Interviewer: The starting design is a nanobody against an archaeal protein containing a polymerase nucleotidyl transferase domain.

Target sequence: MERKLTILKPFFEDPNRKYSIRELSRILKINHTTVRQYLNKLVKEGFLSFKKEGLYSFYRIVLSKKTLNLKLYYNLEKLRESGLIEALEKKYDLPVIVLFGSYSSATDDITSDVDLCLISNIEKEVSTEKYEKVLNRKVSIHKFNKKSWEKTKKLNPNLVNSICNGIVLSGELEVL

Starting binder: EVQLVESGGGLVQAGGSLRLSCVASGISLSGYAMAWYRQPPGNERDWVATIGYIFTLYADSVKGRFTVSRDNAKNTLYLQMNSLEPEDTATYYCWDARNDIWGQGTLVTVSS

The two are predicted to dock like this:
Amino acid sequence: MERKLTILKPFFEDPNRKYSIRELSRILKINHTTVRQYLNKLVKEGFLSFKKEGLYSFYRIVLSKKTLNLKLYYNLEKLRESGLIEALEKKYDLPVIVLFGSYSSATDDITSDVDLCLISNIEKEVSTEKYEKVLNRKVSIHKFNKKSWEKTKKLNPNLVNSICNGIVLSGELEVL
Amino acid sequence: EVQLVESGGGLVQAGGSLRLSCVASGISLSGYAMAWYRQPPGNERDWVATIGYIFTLYADSVKGRFTVSRDNAKNTLYLQMNSLEPEDTATYYCWDARNDIWGQGTLVTVSS
């Protein structure tokens, strides 16, 4: 699992990009022969696709259900590791936190935000810049108090539907 | 109590090298991201490098010259700084993301 995630990491971060063996060898600091062996195994397992373009072999991610499940695990672990969720839990005293949008469905690309819903009656400012450096993504926090959450259920049902299709990371989301 | 203590700063000639350390106590660094920042004299803190479990990121200004690493057994974060330039002069801080805390800083001065 760890070796598989190490090789797939560049593809999860930028899923629209193709990579040569030479590029991946440089990025991962692994020799060409070893990188080729891992990449060919991942093609066989259905995570990557392979094409020859002249003298060079190029690899792309295959966004099957199998691959998206592993990318979701990667996204969730990266988010946990960043410390952002734990910092928000401390700052807002057991808030409701929901990860939603493309990051929660693993359909994100390099330009995507990490979208968080934060529900708490604590009125503190949220600074995300340091965490954006850890996540290599912009962080978008949609903060509500209990009163404004109740109003949002009526005034913006599309946003509420998006949040409800997310992943509850802290607390309990109340929609009824 | 969670504390971060940076060390290894000093005066160095341009082109030289330094290795900074950040020792954590009261918290384990294992499995979480850590970062180095620097504050040049009279300026704001600038991000330098981040090391996580599954990734490492560098600011463009230090890419290829600086290397962040860690030793989980010693609960210590490192910054290896090579090919130092006068603009690298700053107080260097390590940052713990979980608690959003800083160390006291260690001063690096790079002379021409």
């Amino acid at each position: 699992m760890e070796r598989k995630l190490t090789i797939l990491k560049p593809f999860f971060e930028d899923p629209n990009r193709k990579y040569s063996i030479r590029e991946l060898s440089r990025i991962l600091k692994i020799n060409h022969t070893t990188v080729r062996q891992y990449l060919n195994k991942l093609v066989k397992e259905g995570f990557l696709s392979f094409k020859k373009e002249g003298l060079y072999s190029f690899y792309r991610i295959v966004l099957s259900k199998k691959t998206l499940n592993l990318k979701l695990y990667y996204n969730l672990e990266k988010l946990r590791e960043s410390g952002l969720i734990e910092a928000l839990e401390k700052k807002y005293d057991l808030p409701v936190i929901v990860l939603f949008g493309s990051y929660s469905s693993a359909t994100d690309d390099i330009t995507s935000d990490v979208d968080l819903c934060l529900i708490s009656n604590i009125e503190k400012e949220v600074s995300t810049e340091k965490y954006e450096k850890v996540l290599n993504r912009k962080v978008s926090i949609h903060k509500f108090n209990k009163k404004s959450w109740e109003k949002t259920k009526k005034l913006n049902p599309n946003l509420v539907n998006s949040i409800c299709n997310g992943i509850v990371l802290s607390g309990e989301l109340e929609v009824l | 109590e969670v504390q971060l203590v940076e060390s290894g700063g000093g005066l160095v000639q341009a082109g030289g090298s330094l290795r900074l350390s950040c020792v954590a106590s009261g918290i384990s660094l294992s499995g979480y991201a850590m970062a180095w920042y620097r504050q040049p004299p009279g300026n704001e803190r600038d991000w330098v490098a981040t090391i996580g479990y599954i990734f490492t990121l560098y600011a463009d200004s230090v890419k290829g010259r600086f290397t962040v690493s860690r030793d989980n057994a010693k609960n210590t974060l490192y910054l290896q700084m090579n090919s130092l330039e006068p603009e690298d002069t700053a107080t260097y801080y390590c940052w713990d993301a979980r608690n959003d805390i800083w160390g006291q800083g260690t001063l690096v001065t790079v002379s021409s």

How does it sit?

Designer: Every structure and outcome here is a computed prediction, not a measurement. Numbering is sequential along each chain, without an antibody scheme.

In the binder's CDR1, Gly31 and Tyr32 hydrogen-bond to target Arg80, and Ala33 to the backbone of target Glu81. CDR2 reaches target Lys9, Tyr74, Lys78 and Val134. CDR3 covers target Tyr131 and Glu86, with its Asp100 forming a salt bridge to target Lys130. Framework aromatics rest against target Lys130 and Lys133.

Interviewer: Take A33K/N99W. Besides its backbone bond, binder Ala33 touches target Val134, while Asn99 in CDR3 hydrogen-bonds to target Lys90. Which way does affinity shift?

Designer: Sharply downward, the prediction says, so the start remains the baseline. No reliable binding arrangement emerges. Lysine may be too long where the backbones meet, but either edit could be responsible.

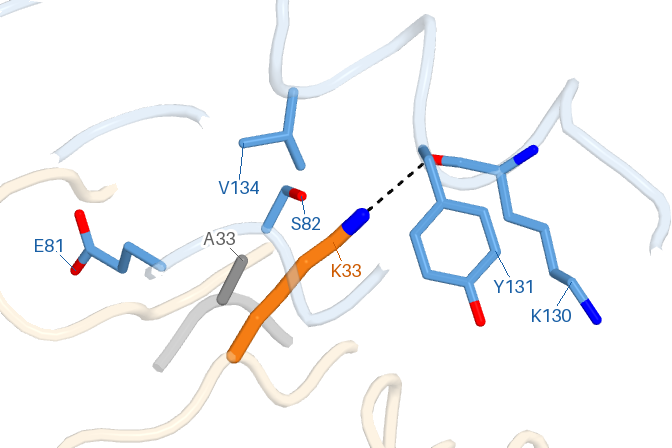
A33K with target Glu81 and Val134, showing the old side chain in gray, the new in orange and target residues in blue. These views use one predicted model apiece and draw its polar contacts as dashes; the discussion ignores those that don't recur across predictions.

Interviewer: G52D changes a CDR2 glycine that only grazes target Glu81. Does binding improve on the baseline?

Designer: No, predicted binding declines steeply, and glycine stays. The complex is too uncertain to read contacts from, though a carboxylate near target Glu81 could plausibly be repelled.

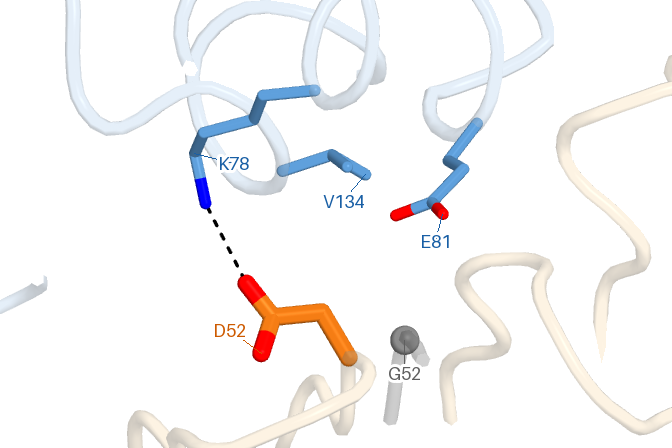
G52D with target Lys78, Glu81 and Val134.

Interviewer: Binder Tyr53 in CDR2 lies against target Glu81, and Ala97 in CDR3 against target Tyr131, each making a backbone hydrogen bond there. Would Y53D/A97P raise or lower binding?

Designer: It is predicted to raise it, and becomes the baseline. Both backbone bonds survive, and binder Ile54 gains contact with target Glu77. Binder Tyr32 loses its bond to target Arg80, and framework Tyr37 its contact with target Lys130. Proline may stiffen CDR3 in a useful shape, while Asp53 puts a like charge near target Glu81. The contacts don't clearly explain the gain, and neither edit can be credited alone.

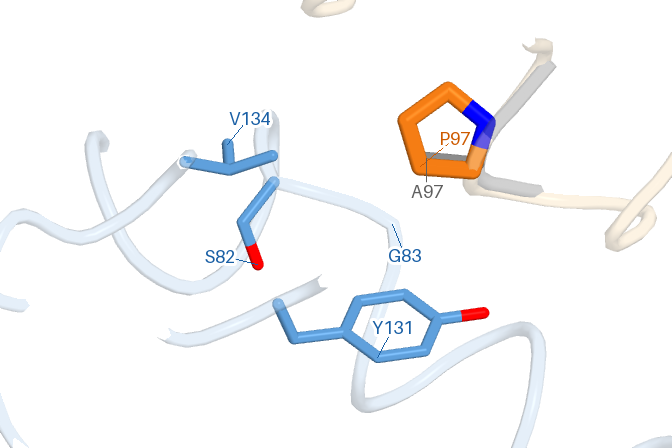
A97P with target Ser82, Gly83, Tyr131 and Val134.

Interviewer: Arg98 in CDR3 rests on target Glu86. Is the R98Y version a better binder than the baseline?

Designer: No, it is modelled as far poorer, with no dependable placement, so Arg98 stays. Tyrosine removes a positive charge beside an acidic residue, which may be the cost.

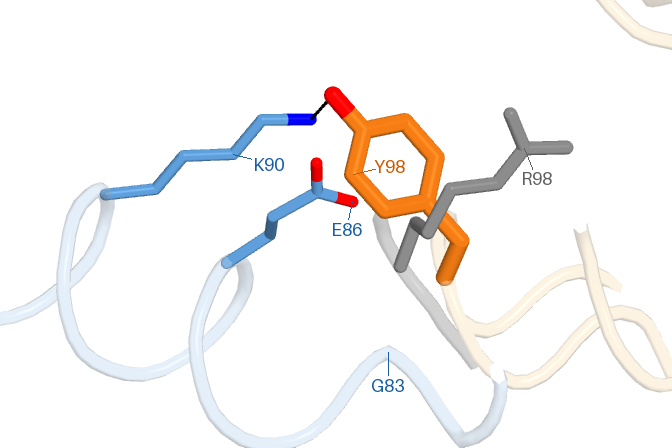
R98Y with target Gly83, Glu86 and Lys90.

Interviewer: Y32W/R98N replaces that arginine along with the CDR1 tyrosine lying on target Glu81. Verdict?

Designer: Strongly detrimental in the prediction, and the baseline holds. Binder Trp32 spreads over target Glu81, Gly83 and Glu86, but Asn98 hardly reaches the surface. Binder Ile54 and Trp102 lose contacts, although Phe55 gains target Tyr74. Losing arginine's reach and charge may be the cause, but this pair cannot establish that.

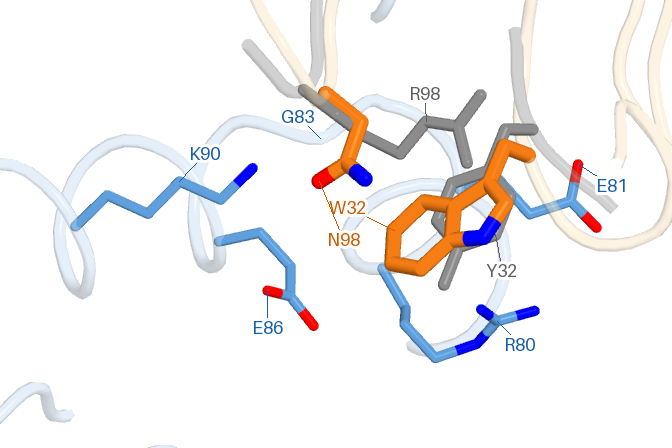
Y32W/R98N with target Glu81, Gly83, Glu86 and Lys90.

Interviewer: S30E/Y32W lies wholly in CDR1. Ser30 has no steady target contact, and Tyr32 leans on target Glu81. In which direction does affinity move?

Designer: Upward, by the prediction, and both edits join the baseline. Binder Trp32 again covers target Glu81, Gly83 and Glu86, while Glu30 finds no lasting partner. The larger ring may suit the open surface at a glycine, though Glu30 could contribute indirectly. This also points to R98N as the likelier problem in the previous design.

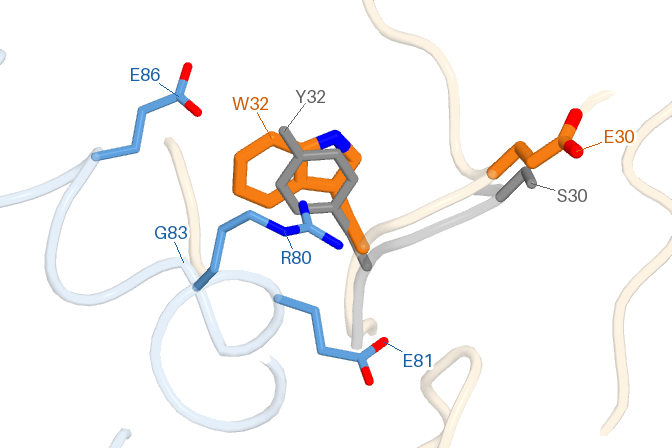
S30E/Y32W with target Arg80, Glu81, Gly83 and Glu86.

Interviewer: G52R returns to the CDR2 glycine that skims target Glu81. Compared with the baseline, is binding improved?

Designer: Yes, predicted binding improves, and Arg52 is carried forward. It forms a salt bridge with target Glu13, hydrogen-bonds to the backbone of target Val134, and lies along that valine and target Lys78, despite the lysine's like charge.

The surrounding contacts shift too. Binder Asp53 pairs with target Lys9, and binder Thr50 bonds to the backbone of target Lys133, while binder Gly31, Asp53 and Ile54 lose backbone hydrogen bonds. Since the smaller aspartate fares so badly here, charge and reach probably matter more than bulk.

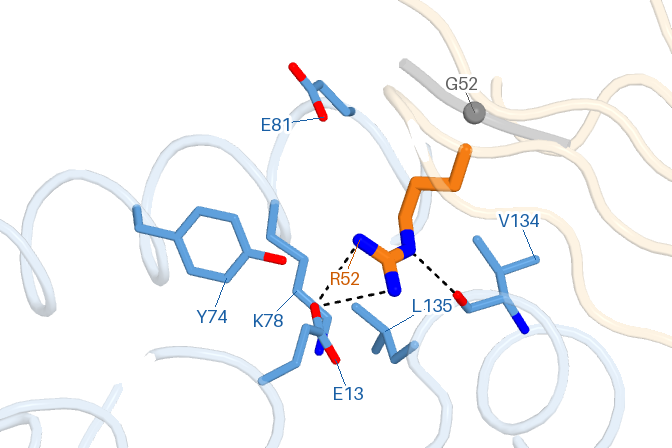
G52R with target Glu13, Lys78, Glu81 and Val134, the old binder laid onto the new pose.

Interviewer: W32Y/D53Y restores two tyrosines. Binder Trp32 now touches target Glu81, and Asp53 has its salt bridge to target Lys9. Would that raise or lower binding?

Designer: It is expected to lower it greatly, so the baseline stands. Binder Tyr32 only brushes target Glu81, and Tyr53 hydrogen-bonds to target Glu2 instead of pairing with Lys9. Binder Arg52 trades target Glu13 for Glu81, and Thr50 loses its hydrogen bond. The CDR2 charge pairs seem to work together, although the smaller ring at position 32 may share the blame.

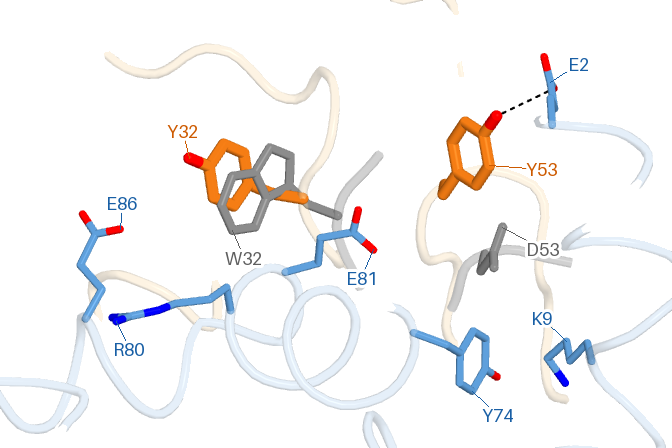
W32Y/D53Y with target Glu2, Lys9 and Glu81.

Interviewer: Pro97 in CDR3 sits against target Tyr131 and makes a backbone hydrogen bond to it. Does P97H give a better binder?

Designer: No, a much poorer one is predicted, and proline stays. There is no trustworthy pose to inspect. Histidine may be too bulky for a place that accepts alanine and proline, or may loosen the loop.

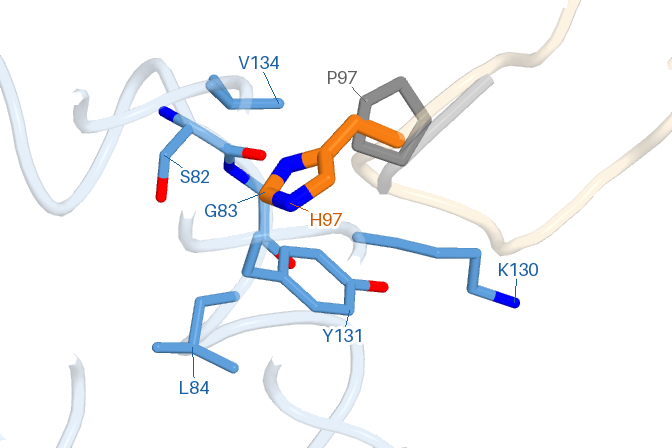
P97H laid onto the earlier design's pose, with target Ser82, Gly83, Tyr131 and Val134.

Interviewer: Ala33 in CDR1 still bonds backbone to backbone with target Glu81. Verdict on A33S?

Designer: Detrimental, as computed, so alanine stays. Serine keeps that bond and adds another to the backbone of target Glu81, so the contacts don't explain the decline. Stripping water from the hydroxyl may cost more than the new bond repays.

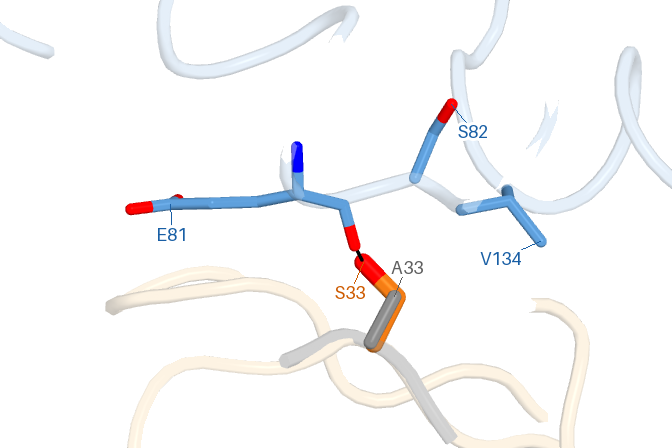
A33S with target Glu81, Ser82 and Val134.

Interviewer: Phe55 in CDR2 now lies over target Lys9, Pro10 and Glu13, and binder Arg98 over target Gly83 and Glu86. Which way does F55K/R98H shift affinity?

Designer: Far downward in the prediction, and neither edit is kept. The binder finds no convincing position. Its new lysine could be repelled by target Lys9, and histidine is shorter than arginine and mostly neutral, but the effects can't be separated.

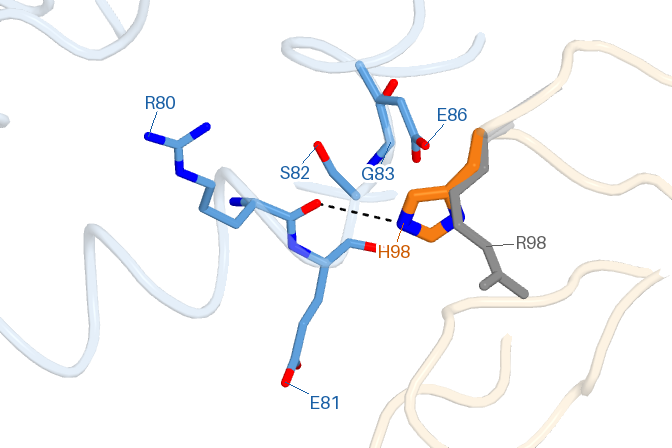
R98H with target Glu81, Gly83 and Glu86.

Interviewer: Thr50 in CDR2 bonds to the backbone of target Lys133 and touches target Val134. Does T50W improve binding over the baseline?

Designer: No, modelled binding falls heavily, leaving the pose uncertain and the baseline unchanged. Tryptophan lacks threonine's hydroxyl and probably cannot fit so close to the target helix.

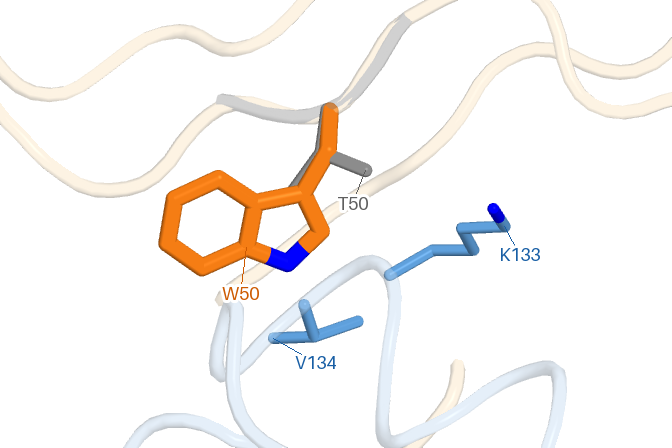
T50W laid onto the earlier design's pose, with target Lys133 and Val134.

Interviewer: Would R98W, replacing the binder arginine on target Gly83 and Glu86, raise or lower binding?

Designer: Lower it substantially, the prediction says, so arginine remains. No clear docking emerges. As with tyrosine, an aromatic ring seems a poor substitute for a flexible, positive side chain here.

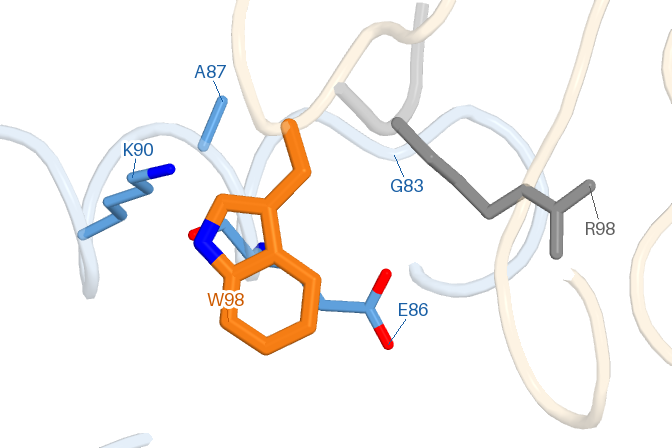
R98W with target Gly83, Glu86, Ala87 and Lys90.

Interviewer: F55M/R98Y changes the same arginine and the binder phenylalanine covering target Lys9, Pro10 and Glu13. Is this a better binder?

Designer: No, it is predicted to be far poorer and is dropped. Of those three target residues, binder Met55 keeps only Glu13, and Tyr98 moves to target Glu81. Binder Ala33 loses its backbone bond, and new packing by binder Ile54 and Pro97 apparently doesn't compensate. R98Y alone is damaging on an earlier baseline, so methionine's share is unclear.

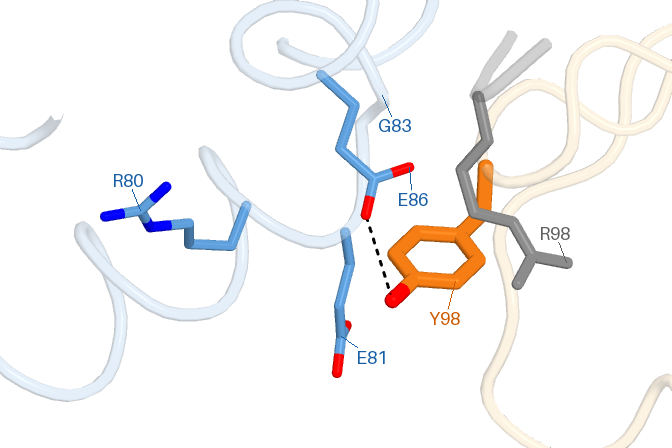
R98Y with target Arg80, Glu81, Gly83 and Glu86.

Interviewer: Binder Trp32 rests on target Glu81, and Arg52 spans target Glu13, Lys78 and Val134. Verdict on W32Y/R52G?

Designer: Detrimental to predicted binding, so the baseline holds. Both replacements make only glancing contact. Binder Gly31 and Asp53 recover their earlier backbone bonds, but the salt bridges to target Lys9 and Glu13 go, as does the bond to target Lys133. That suggests Arg52 organizes the CDR2 contacts, though both edits may contribute to the decline.

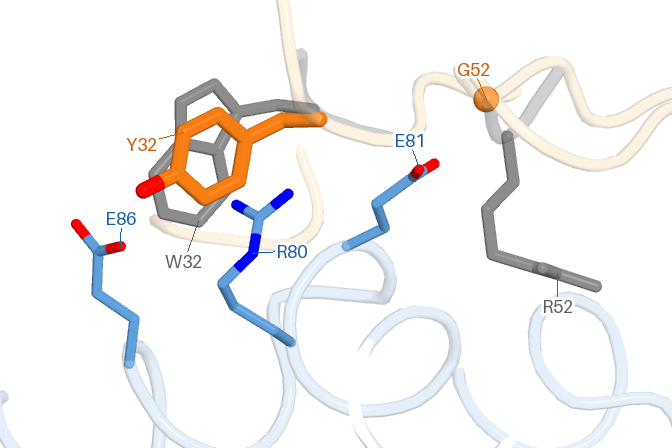
W32Y/R52G with target Arg80, Glu81 and Glu86, the old binder laid onto the new pose.

Interviewer: In CDR1, Gly31 just brushes target Glu81, and Ala33 bonds to its backbone. Where does G31L/A33R send affinity?

Designer: Steeply downward, as modelled, with no credible pose, and neither edit is kept. Crowding at position 33 would fit the lysine and serine results, but replacing the flexible Gly31 could also matter.

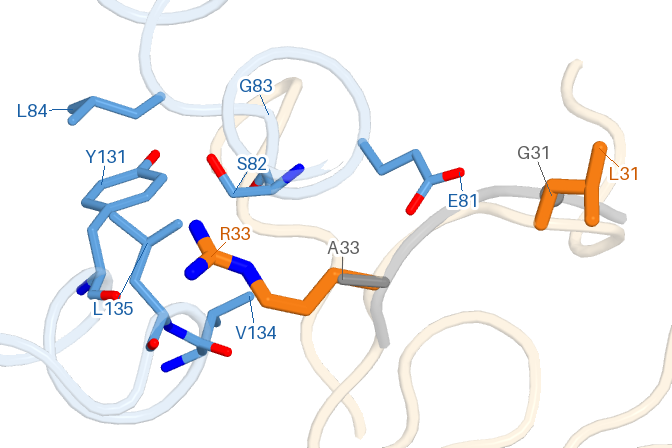
G31L/A33R laid onto the earlier design's pose, with target Glu81, Ser82, Tyr131 and Val134.

Interviewer: Which design is best overall?

Designer: The one carrying S30E/Y32W/G52R/Y53D/A97P. It is predicted to bind far better than the start, and its interface is modelled with confidence.

Final sequence: EVQLVESGGGLVQAGGSLRLSCVASGISLEGWAMAWYRQPPGNERDWVATIRDIFTLYADSVKGRFTVSRDNAKNTLYLQMNSLEPEDTATYYCWDPRNDIWGQGTLVTVSS

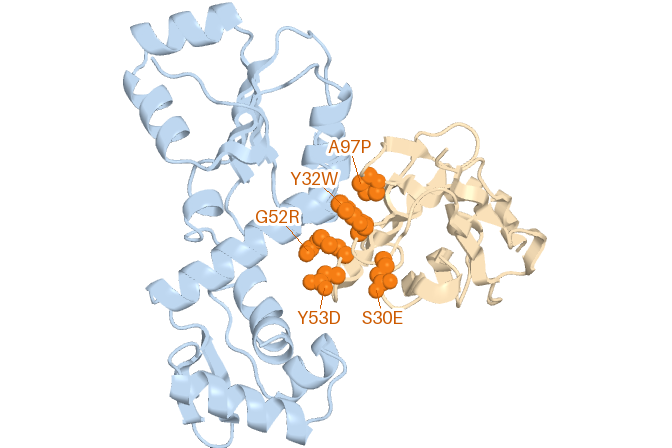
The whole final complex, with the target pale blue, the binder pale orange and side chains that differ from the start as orange spheres.

Interviewer: What does this target want from a binder?

Designer: The predictions favor complementary charges in CDR2: a long, positive Arg52 for target Glu13 and an acidic Asp53 for target Lys9. Beside them, they favor a small, polar Thr50 against target Lys133 and Val134, and probably an aromatic Phe55 over target Pro10. In CDR1, they favor a small Ala33 at the backbone of target Glu81 and apparently a broad ring at position 32, though that never changes alone.

In CDR3, they favor a compact residue such as Pro97 against target Tyr131, and Arg98 beside target Glu86. Binder Tyr37, Trp95, Asp100 and Trp102 surround target Lys130, and binder Asn99 bonds to target Lys90, but their individual importance is untested.

They disfavor an acid at binder position 52, bulky side chains at 50 and 97, anything larger than alanine at 33, and every design that replaces Arg98.